Our starting design is an antibody Fv set against an inhibitor I9 domain-containing protein from Rhizobiaceae, possibly just one domain of it.

Here is the target: MKSLYYSIVVDETHLTQTNSIAEAASARGFEVRQVVSEIGAIFGCADQATLERLQQIPGVEEIRPCEDFQLPTFDPSTPQ

And here is the antibody: VH: QVQLVQSGAEVKKPGSSVKVSCKTSGGSFSSYGYNWVRQAPGQGPEWMGRVILIFGTINYAQKFQGRITITADKSTSTAYMELSSLTSEDTAIYYCARTPRLLSASKFAYWGQGTLVTVSS VL: QSVLTQPPSASGTPGQRVTISCSGSSSNIRFSSVNWYQHLPGTAPKLLMSSNRPGPSGVPARFSGSKSGTSASLAISGLRSEDEADYYCASYDSSLRGNVFGGGTKLTVL

Structure prediction before any mutation:
Amino acid sequence: MKSLYYSIVVDETHLTQTNSIAEAASARGFEVRQVVSEIGAIFGCADQATLERLQQIPGVEEIRPCEDFQLPTFDPSTPQ
Amino acid sequence: QVQLVQSGAEVKKPGSSVKVSCKTSGGSFSSYGYNWVRQAPGQGPEWMGRVILIFGTINYAQKFQGRITITADKSTSTAYMELSSLTSEDTAIYYCARTPRLLSASKFAYWGQGTLVTVSS
Amino acid sequence: QSVLTQPPSASGTPGQRVTISCSGSSSNIRFSSVNWYQHLPGTAPKLLMSSNRPGPSGVPARFSGSKSGTSASLAISGLRSEDEADYYCASYDSSLRGNVFGGGTKLTVL
């Protein structure tokens, strides 16, 4: 199975649960690489079977390929 | 209140260019994605592209690649879309739209009033 | 040739429940939220639903949205004459790396 890089976008009502959602994603096979809770983003690697499991997690708005994204560094003490 | 105010209607000749502005207020300009959507008579809406200022990224729909330029001016809180090599098929109402959060994709919570662009000889 | 497929029209009488479908694929609706827009002539589109939540403009509770697999549905219960409008679905498409819309459904209240 071919693993690709994805971003999980957390919806606005679950932003404070972004770290918990990342743990739920990891439990389902998502290889978490970075969590940016200030913007509700979880980046990592998954194959197709893992993507299917991730869509069931409450608070997941979207799962998108992240090869076109470059994220700035965020200071976690200054959310924006 | 978030407001997006667009420039006025334009009549253009085939082969020319149009540049539509979208001045924003309400919130931090750089923290959002600014999208351009058009709707031609009798057709559904068509996403053209977006700019995300804090990432410095611009994405264009394939159909418009090579003819579209999306820019932004942080000092005036204004986004721009320029479409070149116009044909009569580009006659449409052009909208700017903003998402409520940086990473939201098709969730356009705020829209400009629209700019009618008419391309006729 | 919209990427998302909607029926071109729908109708109902006041008080009825009407549903509007939106068909996509695994590159869009399956893994991305579906957003619904109400469009009245002479105005900008209005975000009506985001997945199963109302948009920011205070949408009546009789509007609801759902999705299953690669399809989504907008339901309007207690249909009123003011609901007569064009309705569009939208989603992110990972293959096109961009947003896609349906062709629209014209809702007529009889």

Every structure and outcome here is computed rather than measured, and may be mistaken. Numbering runs sequentially along each chain; antibody residues carry VH or VL, and unprefixed residues belong to the target.

CDR-H3 sits at the centre. VH Arg101 hydrogen-bonds to the backbone of Val10 and Ile39 and forms a salt bridge with Glu61, while VH Leu103 rests on Val9, Ile39 and Ala41. Around that loop, VH Phe55 covers Leu71 and Pro72, and VL Phe31 lies against a target helix.

## Trial 1: VL 53 and 97

We begin with VL arginine 53 to asparagine and VL arginine 97 to lysine. Predicted binding is about the same, so the starting design remains our incumbent, the best so far. VL 53 only grazes the target either way. VL 97 trades a salt bridge with Glu67 for contact with Asp68, suggesting that the bridge is dispensable.

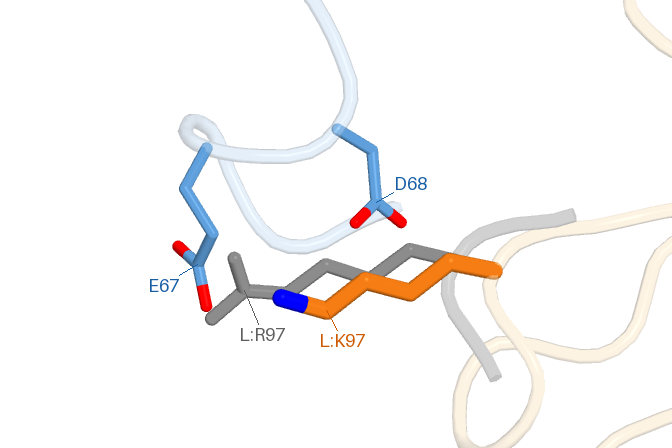
VL arginine 97 to lysine near Glu67 and Asp68, with the old side chain gray, the new one orange and target residues blue. The close-ups each come from a single predicted structure, whose polar contacts are dashed; the text follows the consensus of the predictions, so the two can differ.

## Trial 2: VL 92

Changing VL tyrosine 92 to tryptophan is predicted to leave binding much as it was. Both rings lie against Arg64, so the larger one apparently does the same job. We keep tyrosine.

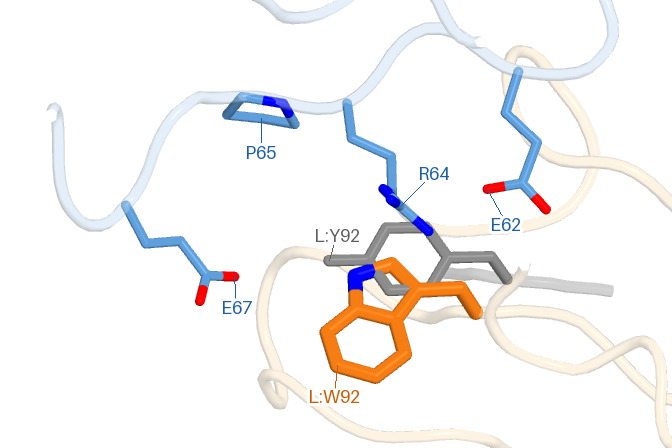
VL tyrosine 92 to tryptophan, with Glu62, Arg64, Pro65 and Glu67.

## Trial 3: VL 53 and 97

Now take VL arginine 53 to lysine with VL arginine 97 to isoleucine. Predicted stability hardly moves, and the incumbent stays. Both new side chains merely brush the target. Even without a positive charge at VL 97, losing the Glu67 bridge has no evident cost.

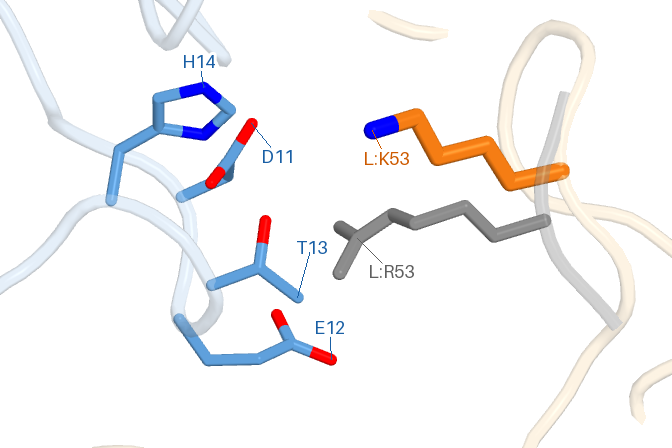
VL arginine 53 to lysine beside Asp11, Glu12 and Thr13.

## Trial 4: VH 101 and VL 33

VH arginine 101 to proline, together with VL serine 33 to methionine, is predicted to destabilize the complex, and we drop both. The variant has no reliable pose, so we reason from the old contacts. Proline cannot supply arginine's hydrogen bonds or salt bridge, and methionine lacks the hydroxyl that serine offers the Glu61 backbone. Either loss could be responsible.

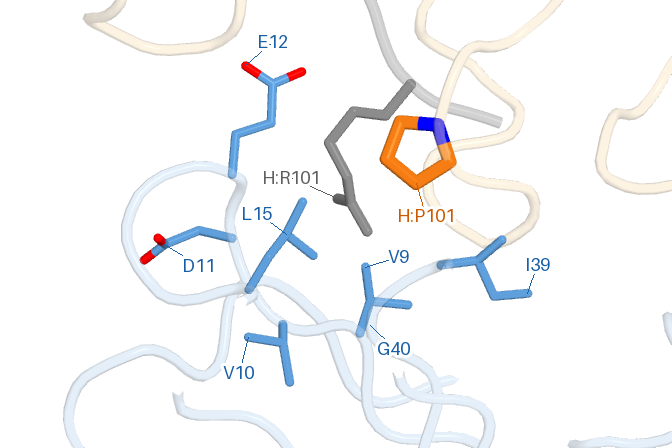
VH arginine 101 to proline, with Val10, Glu12 and Ile39.

## Trial 5: VH 55

With VH phenylalanine 55 to tryptophan, predicted binding is essentially unchanged. The ring holds on to Pro72 and exchanges Leu71 for Gln70, which looks like an even trade. Phenylalanine stays.

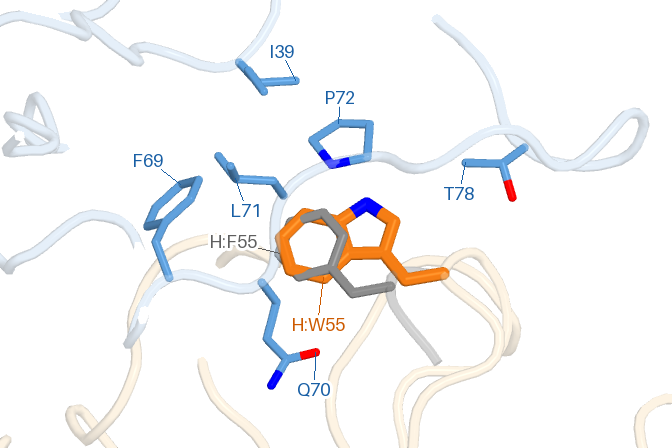
VH phenylalanine 55 to tryptophan near Gln70, Leu71 and Pro72.

## Trial 6: VH 55 and VL 31

Next come VH phenylalanine 55 to threonine and VL phenylalanine 31 to arginine. The pair is predicted to impair binding and is discarded. Its placement is too uncertain to give new contacts. Two rings disappear, one from Leu71 and Pro72, the other from helical Leu51, Glu52 and Gln55. Lost nonpolar packing is a plausible cause, though we cannot divide the blame.

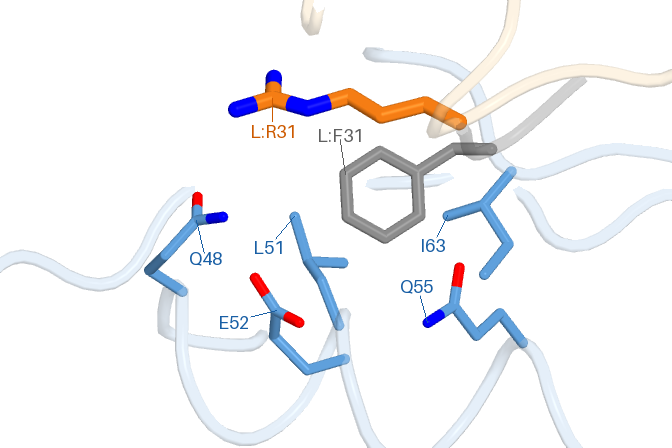
VL phenylalanine 31 to arginine, with the variant laid onto the earlier design's pose beside Leu51, Glu52 and Gln55.

## Trial 7: VH 103

Shortening VH leucine 103 to valine has little predicted effect, and leucine remains. Valine no longer reaches Ala41, but it keeps Val9, Ile39 and the backbone hydrogen bond to Arg64, which seems to suffice.

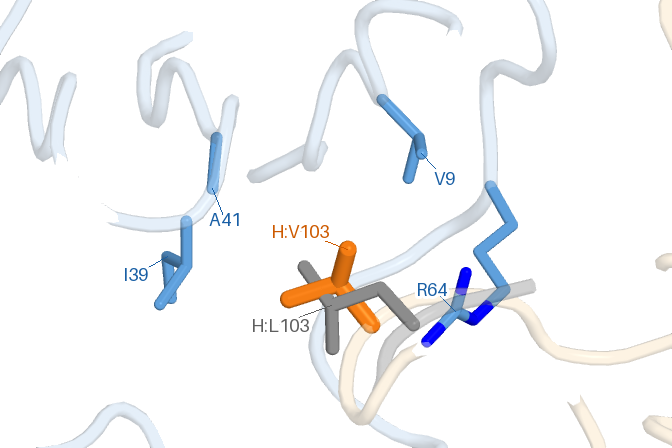
VH leucine 103 to valine among Val9, Ile39, Ala41 and Arg64.

## Trial 8: VH 103 and VL 32

VH leucine 103 to methionine comes with VL serine 32 to glycine. This combination is predicted to stabilize the complex and becomes the incumbent. Long, flexible methionine keeps leucine's contacts and also reaches Phe43, perhaps fitting this hydrophobic patch more fully. VL 32 has only glancing contact before and after, but neighbouring VL Ser33 swaps a hydrogen bond to the Glu61 backbone for one to Glu62. Either mutation, or both, could supply the gain.

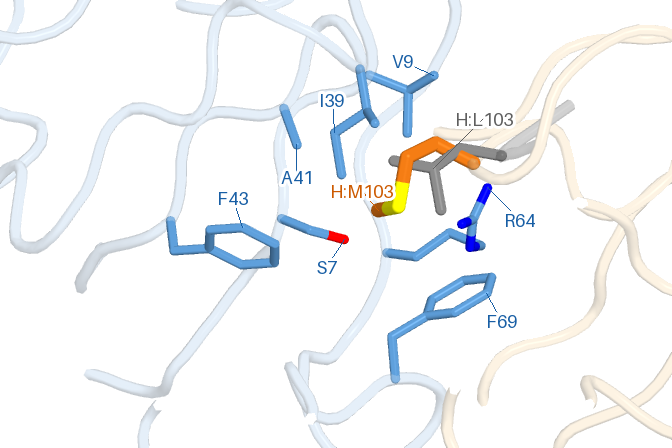
VH leucine 103 to methionine, with Val9, Ile39, Ala41 and Phe43.

## Trial 9: VH 32

VH tyrosine 32 to histidine is predicted to be roughly neutral and is not kept. Neither side chain makes lasting contact with the target.

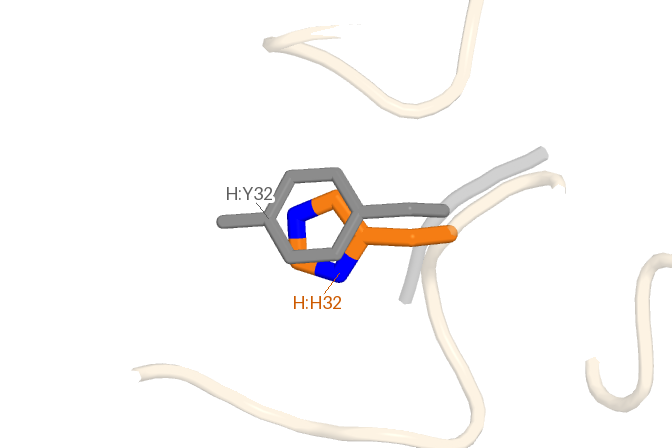
VH tyrosine 32 to histidine, with no target residue near enough to draw.

## Trial 10: VL 97

Here is VL arginine 97 to lysine on its own. Predicted binding holds level, and so the incumbent stands. Lysine gives up Glu67 and only skims Asp68. That salt bridge seems worth little, possibly because water serves both charges nearly as well.

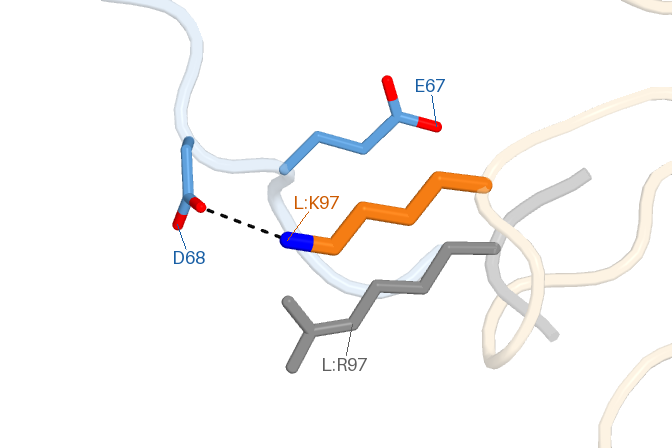
VL arginine 97 to lysine beside Glu67 and Asp68.

## Trial 11: VL 92

Taking VL tyrosine 92 to valine is predicted to impair binding, so tyrosine stays. Valine scarcely reaches Arg64, and VL Phe31 loses its backbone hydrogen bond with Ile63. Since tryptophan is tolerated here, a broad ring probably matters, both to cover Arg64 and to steady its surroundings.

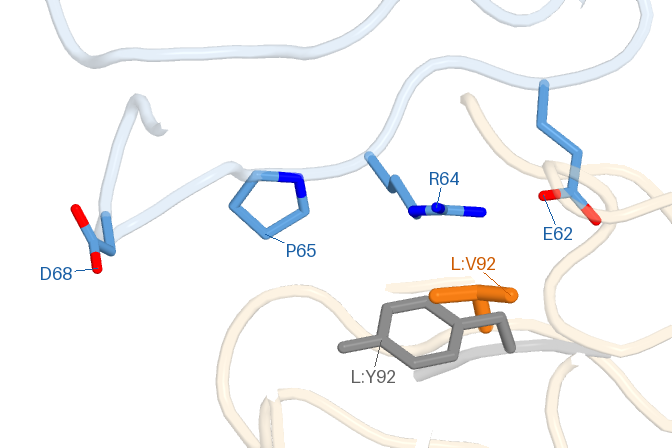
VL tyrosine 92 to valine near Glu62 and Arg64.

## Trial 12: VH 100

VH proline 100 to leucine is predicted to improve binding, and we carry it forward. Its own contacts do not explain why, since both residues just graze Glu12. Elsewhere, salt bridges form from VH Lys107 to Glu61 and from VL Arg53 to Glu12, and VH Ile54 meets Pro72. Removing proline's backbone constraint may let CDR-H3 and its neighbours settle more closely.

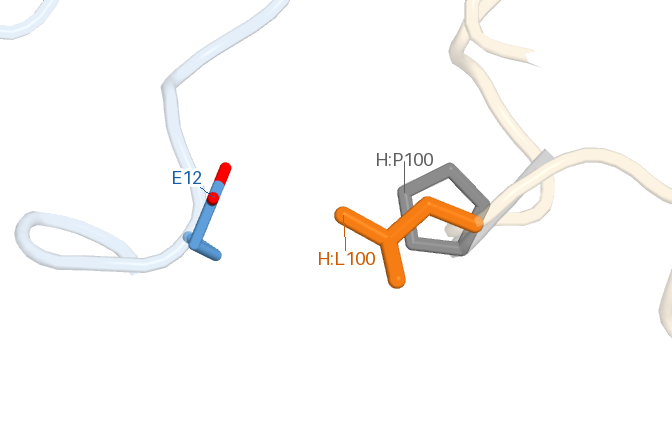
VH proline 100 to leucine beside Glu12.

## Trial 13: VH 55 and VL 32

We now pair VH phenylalanine 55 to tyrosine with VL glycine 32 to lysine. Together they are predicted to destabilize the complex, and neither is kept. The tyrosine retains Pro72 but trades Phe69 for Phe43. The lysine, where glycine made little contact, hydrogen-bonds to Gln55 and the backbone of Val60 and Glu61.

But the pose shifts, and VH Arg101 loses its bonds to Val10, Ile39 and Glu61. VH Arg50 gains a salt bridge with Glu62 while nearing the like charge of Arg64. The new contacts apparently cannot repay what the shift costs.

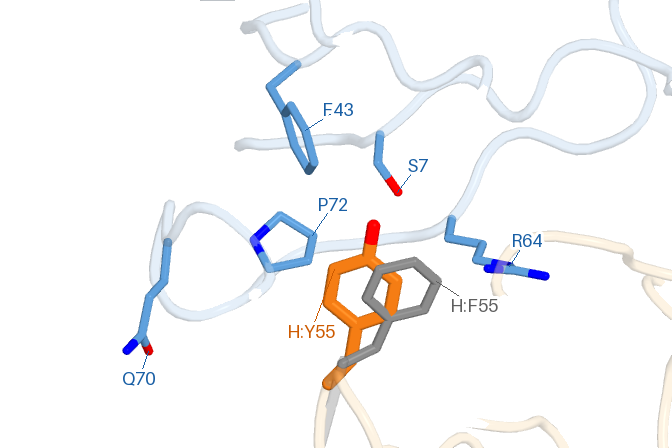
VH phenylalanine 55 to tyrosine near Phe43 and Pro72, with the old binder laid onto the new pose.

## Trial 14: VH 32

On the current incumbent, VH tyrosine 32 to histidine makes no clear difference to predicted stability and is set aside. A faint touch on Gln80 disappears, as does the VH Ile54 contact with Pro72, so neither seems essential.

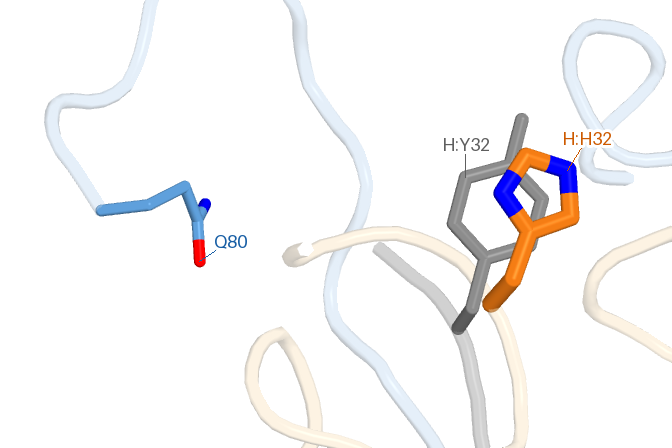
VH tyrosine 32 to histidine near Gln80.

## Trial 15: VL 53

Changing VL arginine 53 to leucine is predicted to stabilize the complex, giving a new incumbent. Notice that salt bridges with Asp11 and Glu12 give way to packing against Asp11 and Thr13. VH Arg101 also reaches Leu15, and the VH Leu102 backbone hydrogen-bonds to Gln80.

Leucine may fit this loop's carbon atoms without the cost of stripping water from a charge. That agrees with asparagine and lysine bringing no gain, although each came with another mutation on an earlier design.

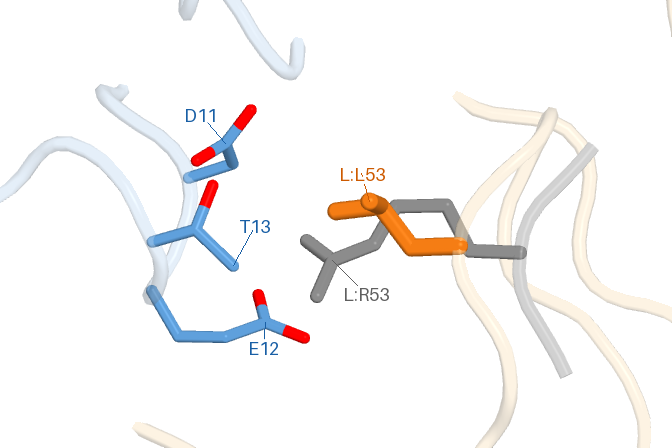
VL arginine 53 to leucine, with Asp11, Glu12 and Thr13.

## Trial 16: VH 32

We try VH tyrosine 32 to histidine in this new setting, and predicted binding stays about the same. Either ring only brushes Pro79 and Gln80, probably too lightly to matter. The incumbent holds.

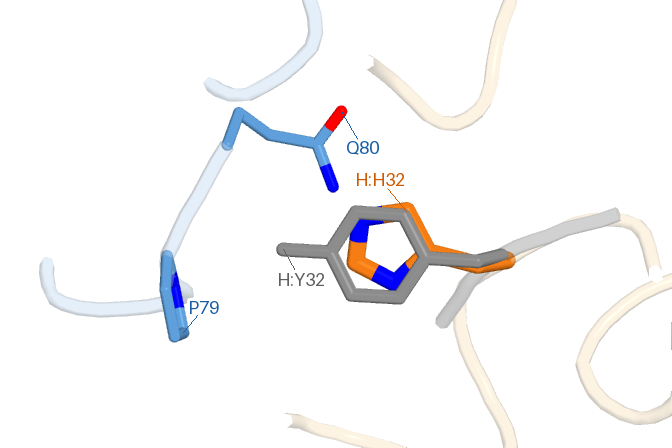
VH tyrosine 32 to histidine beside Pro79 and Gln80.

## What this target wants

The best design comes from trial 15 and carries VH Leu100, VH Met103, VL Gly32 and VL Leu53. It is predicted to bind far better than the start, with a confidently modelled interface.

Here is its sequence: VH: QVQLVQSGAEVKKPGSSVKVSCKTSGGSFSSYGYNWVRQAPGQGPEWMGRVILIFGTINYAQKFQGRITITADKSTSTAYMELSSLTSEDTAIYYCARTLRLMSASKFAYWGQGTLVTVSS VL: QSVLTQPPSASGTPGQRVTISCSGSSSNIRFGSVNWYQHLPGTAPKLLMSSNLPGPSGVPARFSGSKSGTSASLAISGLRSEDEADYYCASYDSSLRGNVFGGGTKLTVL

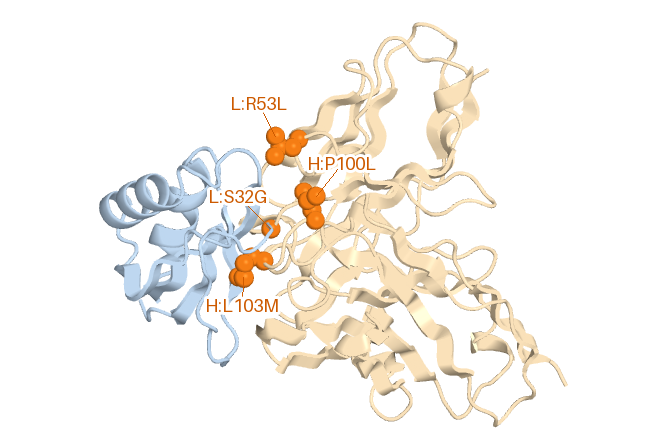
The whole final complex, with the target pale blue, the binder pale orange and side chains that differ from the start as orange spheres.

The predictions favor a CDR-H3 that combines positive charge with hydrophobic reach. VH Arg101 holds the target's backbone and Glu61, VH Lys107 pairs with Glu12 and Glu61, and a nonpolar side chain at VH 103 covers the Val9 and Ile39 patch. Methionine does best there, though it is only seen together with VL Gly32. Leucine is preferred over proline at VH 100 and over arginine at VL 53, even beside acidic residues.

Around that core, they favor an aromatic ring at VL 92 against Arg64, and probably rings at VH 55 and VL 31, whose removal is tested only jointly. VL 97 and VH 32 tolerate the substitutions tried. What the predictions discourage is stripping away those rings, replacing VH Arg101 and VL Ser33 together with nonpolar residues, or gaining new hydrogen bonds at the price of dislodging VH Arg101.